A minibinder against a GCN5 family acetyltransferase

The starting design was a helical minibinder of 63 residues, lying with its second and third helices against a GCN5 family acetyltransferase from Vibrionaceae. Every structure and binding outcome here was computed, and none was measured.

Target sequence: MKSVMRLETPRLILRQLNENDATFVNALYNTEGFLTFVGDKNIRSDIDAAVYLRSTLLPMYKQPYMGLLAVEEKVTGKPVGICGLIKRDTLDDIDLGYGFFPEYQGNGFGKEAAEAMLDIARKTLAVSQVVAITHPTNSKSLKLLDNLGFQFQGQKADDPELVLLQLTF

Starting binder: LSEEILQLMEKLRKATPQQIVPTVKQIEAYMANNDLTEEQRKEILDHIEEAAKENQLRDRGGH

On binder helix 2, Val21 and Val24 rested against the target helix around Val51, bordered by salt bridges. Helix 3 ran past target Ser55, Thr56, Pro59 and Lys62, and the binder's tail loop reached target Gly33 and Val38.

Round 1. Binder Glu28, on helix 2, formed a salt bridge with target Arg54. With Glu28 to Ile, predicted binding deteriorated versus the running best, at this point the starting design. The variant could not be placed reliably on the target. Isoleucine cannot pair with arginine, so the lost bridge may have helped position the helix.

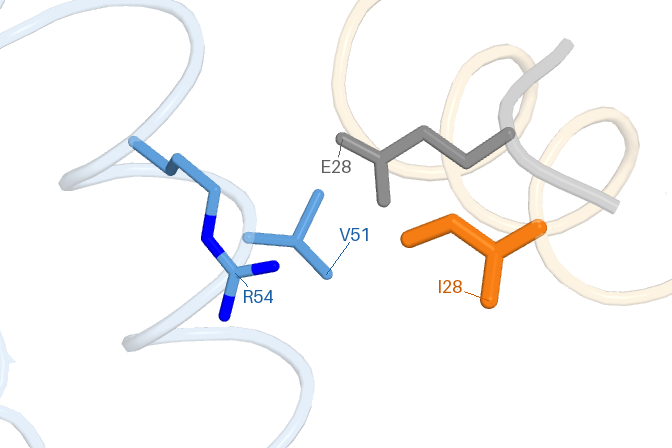
Binder Glu28 to Ile near target Val51 and Arg54, with the old side chain gray, the new one orange and target residues blue. Dashes in these pictures mark polar contacts in a single prediction; the text follows the consensus of the predictions, so the two can differ.

Round 2. Ala52 to Gly removed a helix 3 methyl group where the binder leaned on target Thr56. Against the running best, the prediction was better, and the change was kept. Gly52 only grazed target Ser55 and Thr56. Glycine usually costs a helix stability, so the gain suggested that space here was tight.

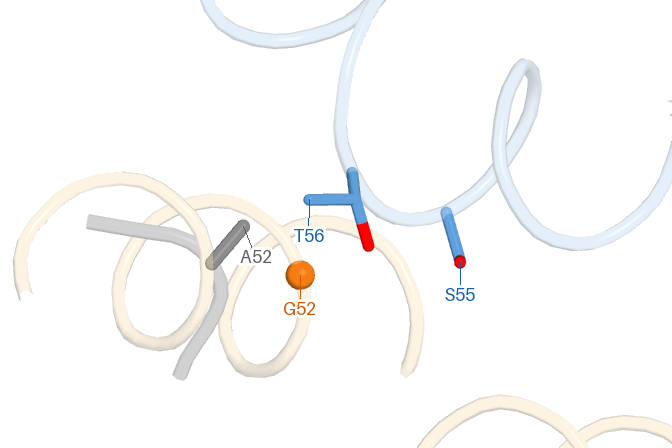
Binder Ala52 to Gly, with target Ser55 and Thr56.

Round 3. His63 to Gln altered the binder's last residue, which now lightly brushed a target patch including Tyr98, Asn138 and Ser141. The predicted effect on binding was detrimental. Gln63 lay against target Lys140, Ser141 and Leu144, and binder Gly62 gained a backbone hydrogen bond to target Gln105. These contacts did not explain the decline.

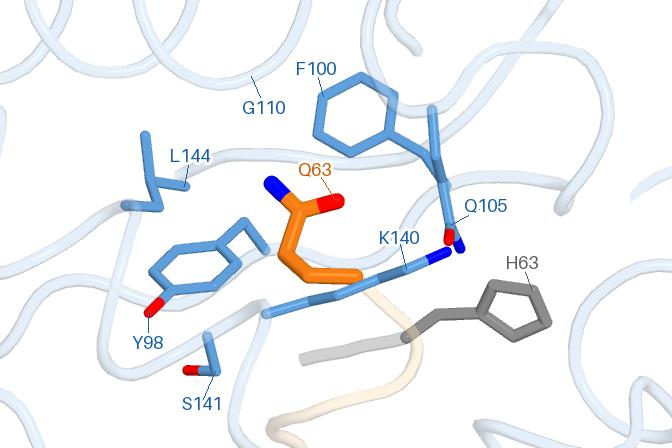
Binder His63 to Gln, the old binder overlaid on the new pose, with target Tyr98, Gln105, Lys140, Ser141 and Leu144.

Round 4. Glu49 to Gln and Leu57 to Val came together on helix 3. Binder Glu49 had touched target Pro59 and formed a salt bridge with Lys62, while binder Leu57 made a backbone hydrogen bond to target Arg88. Modelled binding deteriorated versus the running best. Val57 kept that bond and nestled against Arg88, while Gln49 stayed on Pro59 but held Lys62 by a hydrogen bond. Losing the charge pair may have hurt, though the two changes could not be separated.

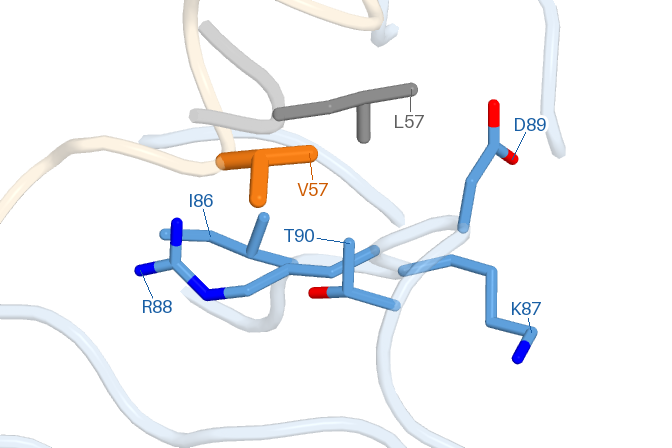
Binder Leu57 to Val, with target Ile86 through Thr90.

Round 5. Gly52 to Phe put a large ring where helix 3 skimmed target Ser55 and Thr56. Compared with the running best, it was predicted to be worse. Phe52 contacted target Thr56, Pro59 and Met60, but the binder shifted. Its Ile48, Glu49 and Gln56 came off target Ser55, Pro59 and Thr56 respectively, although its Arg60 gained a salt bridge to target Asp159. The ring probably wedged the helices apart.

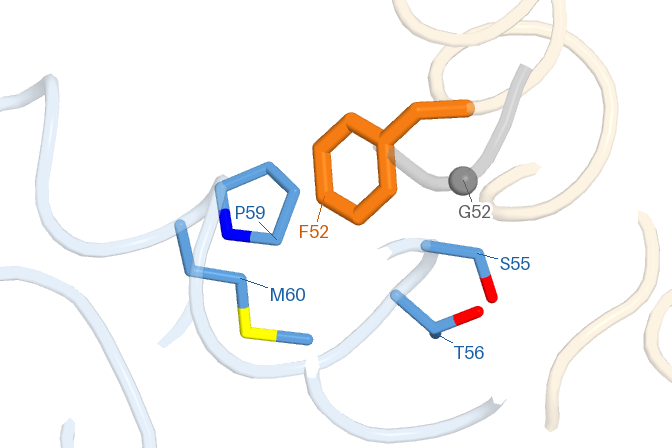
Binder Gly52 to Phe, with target Ser55, Thr56, Pro59 and Met60.

Round 6. Lys25 to Glu reversed the charge of a helix 2 residue that had paired with target Asp48 and rested on Val51. The computed effect on binding was unfavorable. Glu25 still touched Val51, and binder Leu57 picked up target Thr90, but two acids now sat close together. Repulsion from Asp48 in place of attraction was the likely cause.

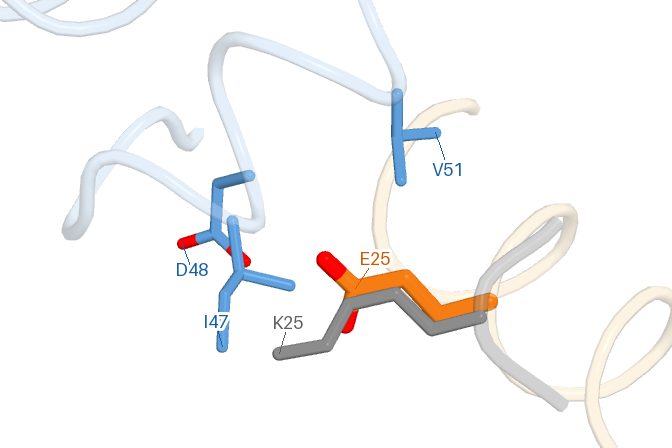
Binder Lys25 to Glu, with target Ile47, Asp48 and Val51.

Round 7. In the binder's tail, Gly62 shared a backbone-to-backbone hydrogen bond with target Ile133. With Gly62 to Lys, predicted binding fell below the running best. Lys62 lay against target Tyr98 instead, and binder Arg60 gained a salt bridge to target Asp159. Glycine's flexibility may have been what let the tail pair with the target strand.

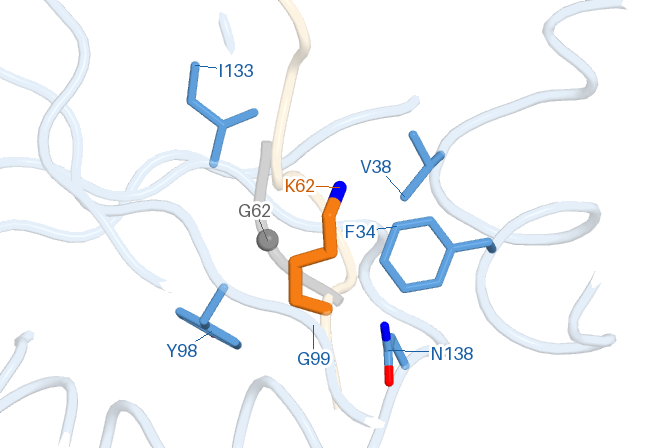
Binder Gly62 to Lys, with target Tyr98, Ile133 and Asn138.

Round 8. Lys53 to Val shortened a helix 3 side chain that rested on target Pro59. Set against the running best, the prediction came out better, and valine was carried forward. Val53 covered target Met60 as well as Pro59, and a compact nonpolar group plausibly suited that greasy surface. Binder Arg60 also bridged to target Asp159, but that contact had appeared in losing variants too.

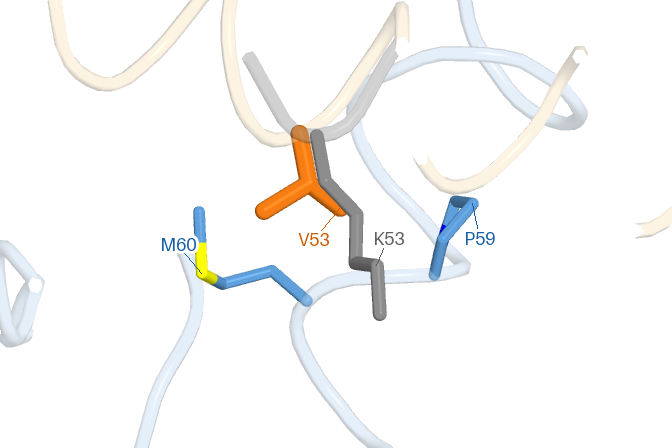
Binder Lys53 to Val, with target Pro59 and Met60.

Round 9. Leu57 to Asp brought an acid to a helix 3 position now lying against target Met60 and Arg88. Its effect on modelled binding was detrimental. Asp57 kept Arg88 and hydrogen-bonded to target Asp89 and Thr90, but left Met60 and sat near Asp89's negative charge. Binder His63 traded target Tyr98 for a hydrogen bond to Asn138. The new bonds apparently could not repay the repulsion and lost nonpolar contact.

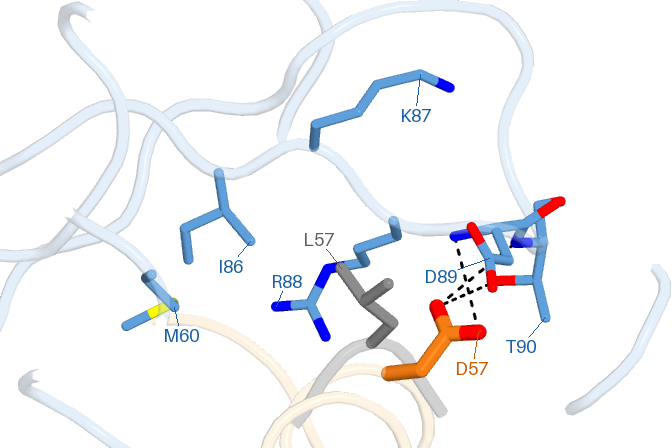
Binder Leu57 to Asp, with target Met60, Arg88, Asp89 and Thr90.

Round 10. Arg60, in the binder's tail, formed salt bridges with target Asp159 and Glu161. With Arg60 to Gly, expected binding weakened relative to the running best. Gly60 made only glancing contact with target Ile133 and Leu162. The cost could have come from the missing bridges, a floppier tail, or both.

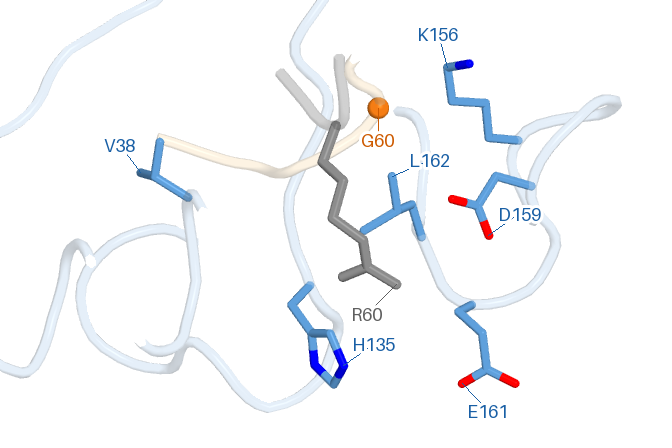
Binder Arg60 to Gly, with target Asp159, Glu161 and Leu162.

Round 11. Leu57 to Val, this time alone, trimmed the binder side chain touching target Met60 and Arg88. Against the running best, the prediction was far worse. Val57 scarcely reached Arg88, and binder Gln18 lost its hydrogen bond to the backbone of target Asp40. Leucine's longer nonpolar reach probably helped seat the whole binder.

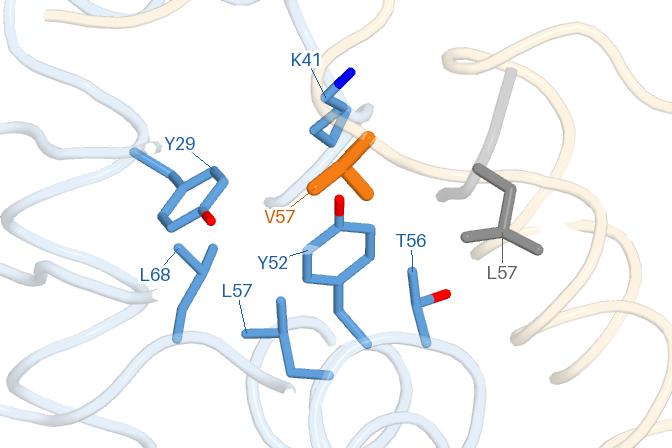
Binder Leu57 to Val, the old binder overlaid on the new pose, with target Tyr52, Thr56, Leu57 and Leu68.

Round 12. Gln56 to Asn took one methylene from a helix 3 residue lying on target Thr56 and Met60. The predicted effect on binding was severely detrimental. No dependable bound arrangement emerged, so there were no new contacts to interpret. The shorter amide may have been unable to reach that surface.

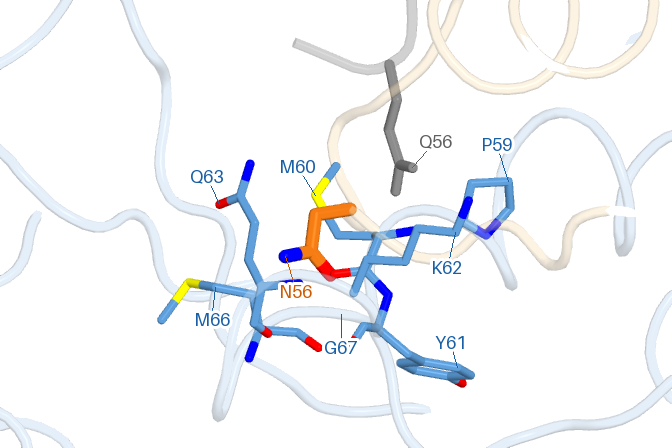
Binder Gln56 to Asn, the variant overlaid on the earlier pose, with target Pro59, Met60, Tyr61 and Lys62.

Round 13. On helix 2, binder Gln18 hydrogen-bonded to the backbone of target Asp40 and, through its own backbone, to Asn42. With Gln18 to Leu, computed binding deteriorated sharply versus the running best, and the binder's placement became uncertain. Leucine's side chain cannot form hydrogen bonds, which probably made it a poor partner for this polar loop.

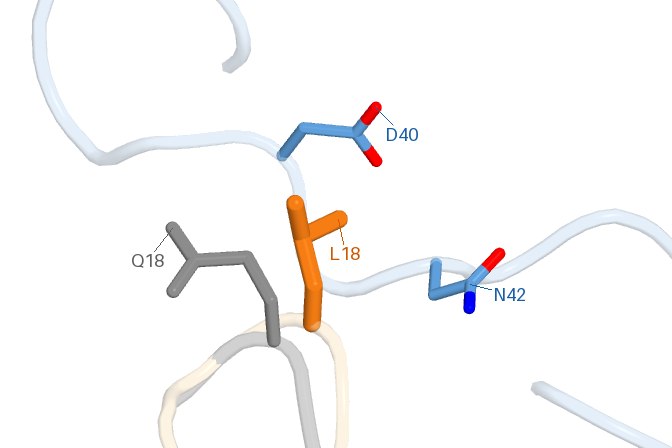
Binder Gln18 to Leu, with target Asp40 and Asn42.

Round 14. Val21 to Leu enlarged a helix 2 residue tucked among target Asp48, Val51 and Tyr52. Beside the running best, it was predicted to be much worse. The model offered no trustworthy docking position. Since both residues are nonpolar, shape was the likely problem, with leucine too long for a spot that fitted valine.

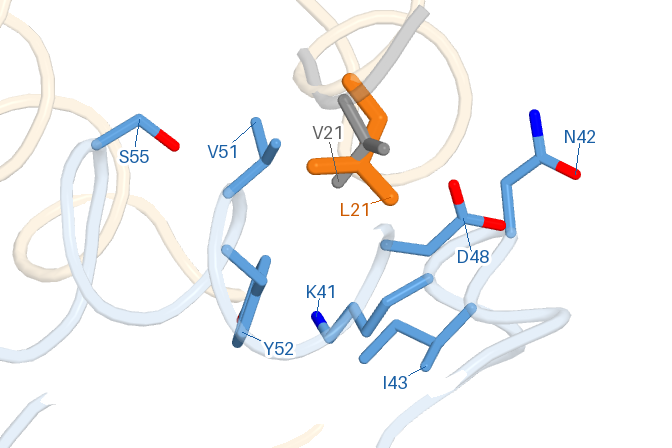
Binder Val21 to Leu, with target Ile43, Asp48, Val51 and Tyr52.

Round 15. Gln56 to Phe put an aromatic ring on helix 3 where glutamine met target Thr56 and Met60. The effect on predicted binding was favorable, and the change stayed. Phe56 kept those partners, reached target Leu57, Leu68 and Ile86, and made a backbone hydrogen bond to Arg88. It seemed to fill a hydrophobic pocket that glutamine had only bordered, which also fitted the poor showing of the shorter asparagine.

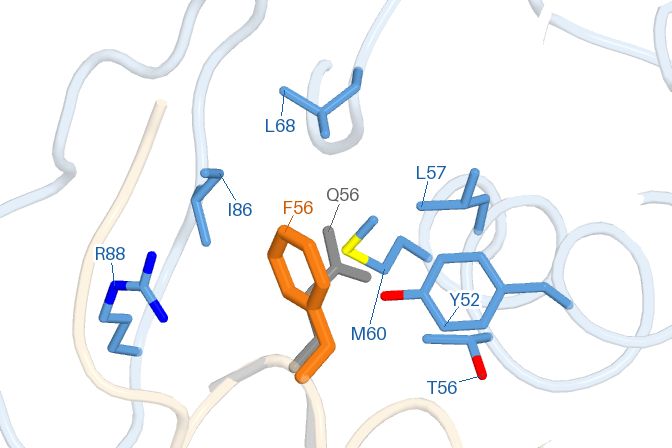
Binder Gln56 to Phe, with target Thr56, Leu57, Met60, Leu68, Ile86 and Arg88.

Round 16. Asp59 to Tyr and Arg60 to Thr were made together in the tail. Binder Asp59 had formed a salt bridge with target Lys41, as binder Arg60 had with target Asp159 and Glu161. Predicted binding improved over the running best, and both changes were kept. Tyr59 found no lasting target partner, and Thr60 merely brushed target Arg88. The contacts did not account for the gain, and neither change could be credited alone, but those bridges were evidently dispensable here.

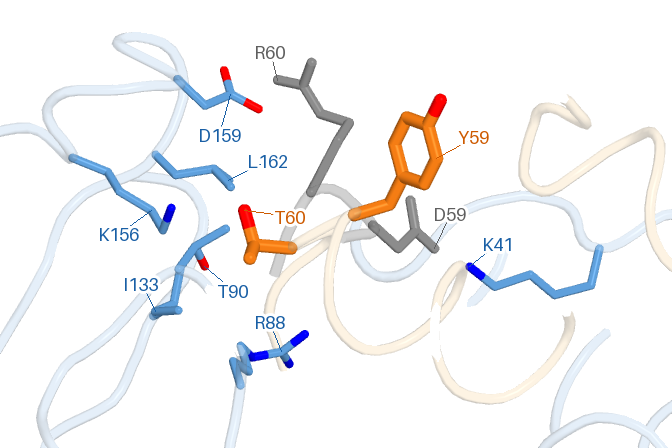
Binder Asp59 to Tyr and Arg60 to Thr, with target Lys41, Arg88 and Asp159.

Round 17. Glu49 to Trp and Gly52 to Gln added bulk along helix 3. Binder Glu49 had touched target Pro59 and paired with Lys62, while binder Gly52 skimmed target Ser55 and Thr56. Against the running best, the prediction was far worse, with no reliable placement of the binder. Crowding at position 52 and the lost salt bridge were both plausible causes, though their shares remained unknown.

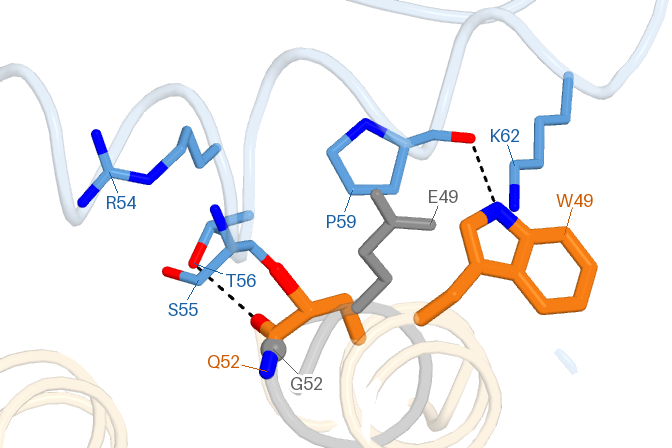
Binder Glu49 to Trp and Gly52 to Gln, with target Ser55, Thr56, Pro59 and Lys62.

The best design overall came from round 16 and carried Ala52 to Gly, Lys53 to Val, Gln56 to Phe, Asp59 to Tyr and Arg60 to Thr. It was predicted to bind far better than the start, with a confidently modelled interface.

Final binder: LSEEILQLMEKLRKATPQQIVPTVKQIEAYMANNDLTEEQRKEILDHIEEAGVENFLRYTGGH

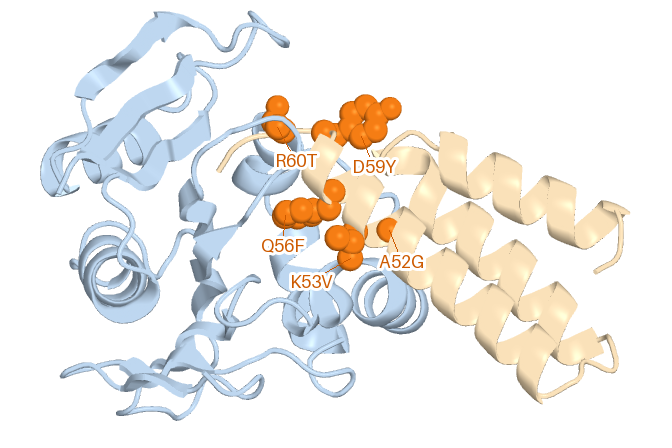
The whole final complex, target pale blue and binder pale orange, with side chains that differ from the start as orange spheres.

For this target, the predictions favored a binder anchored by two helices. On helix 2, they preferred polar Gln18 beside the target's Asn42 loop and compact Val21 against target Val51 and Tyr52, with binder Lys25 and Glu28 complementing target Asp48 and Arg54. On helix 3, they favored acidic Glu49 facing target Lys62, no side chain at position 52, and then a nonpolar cluster: Val53 over target Pro59 and Met60, Phe56 reaching target Leu68 and Ile86, and binder Leu57 along target Arg88. In the tail, Gly62 and His63 were best left in place near the target's Ile133 strand, while positions 59 and 60 did not need their charges.

The predictions argued against extra bulk at binder positions 21 and 52, shorter side chains at 56 and 57, and acids beside target Asp48 or Asp89.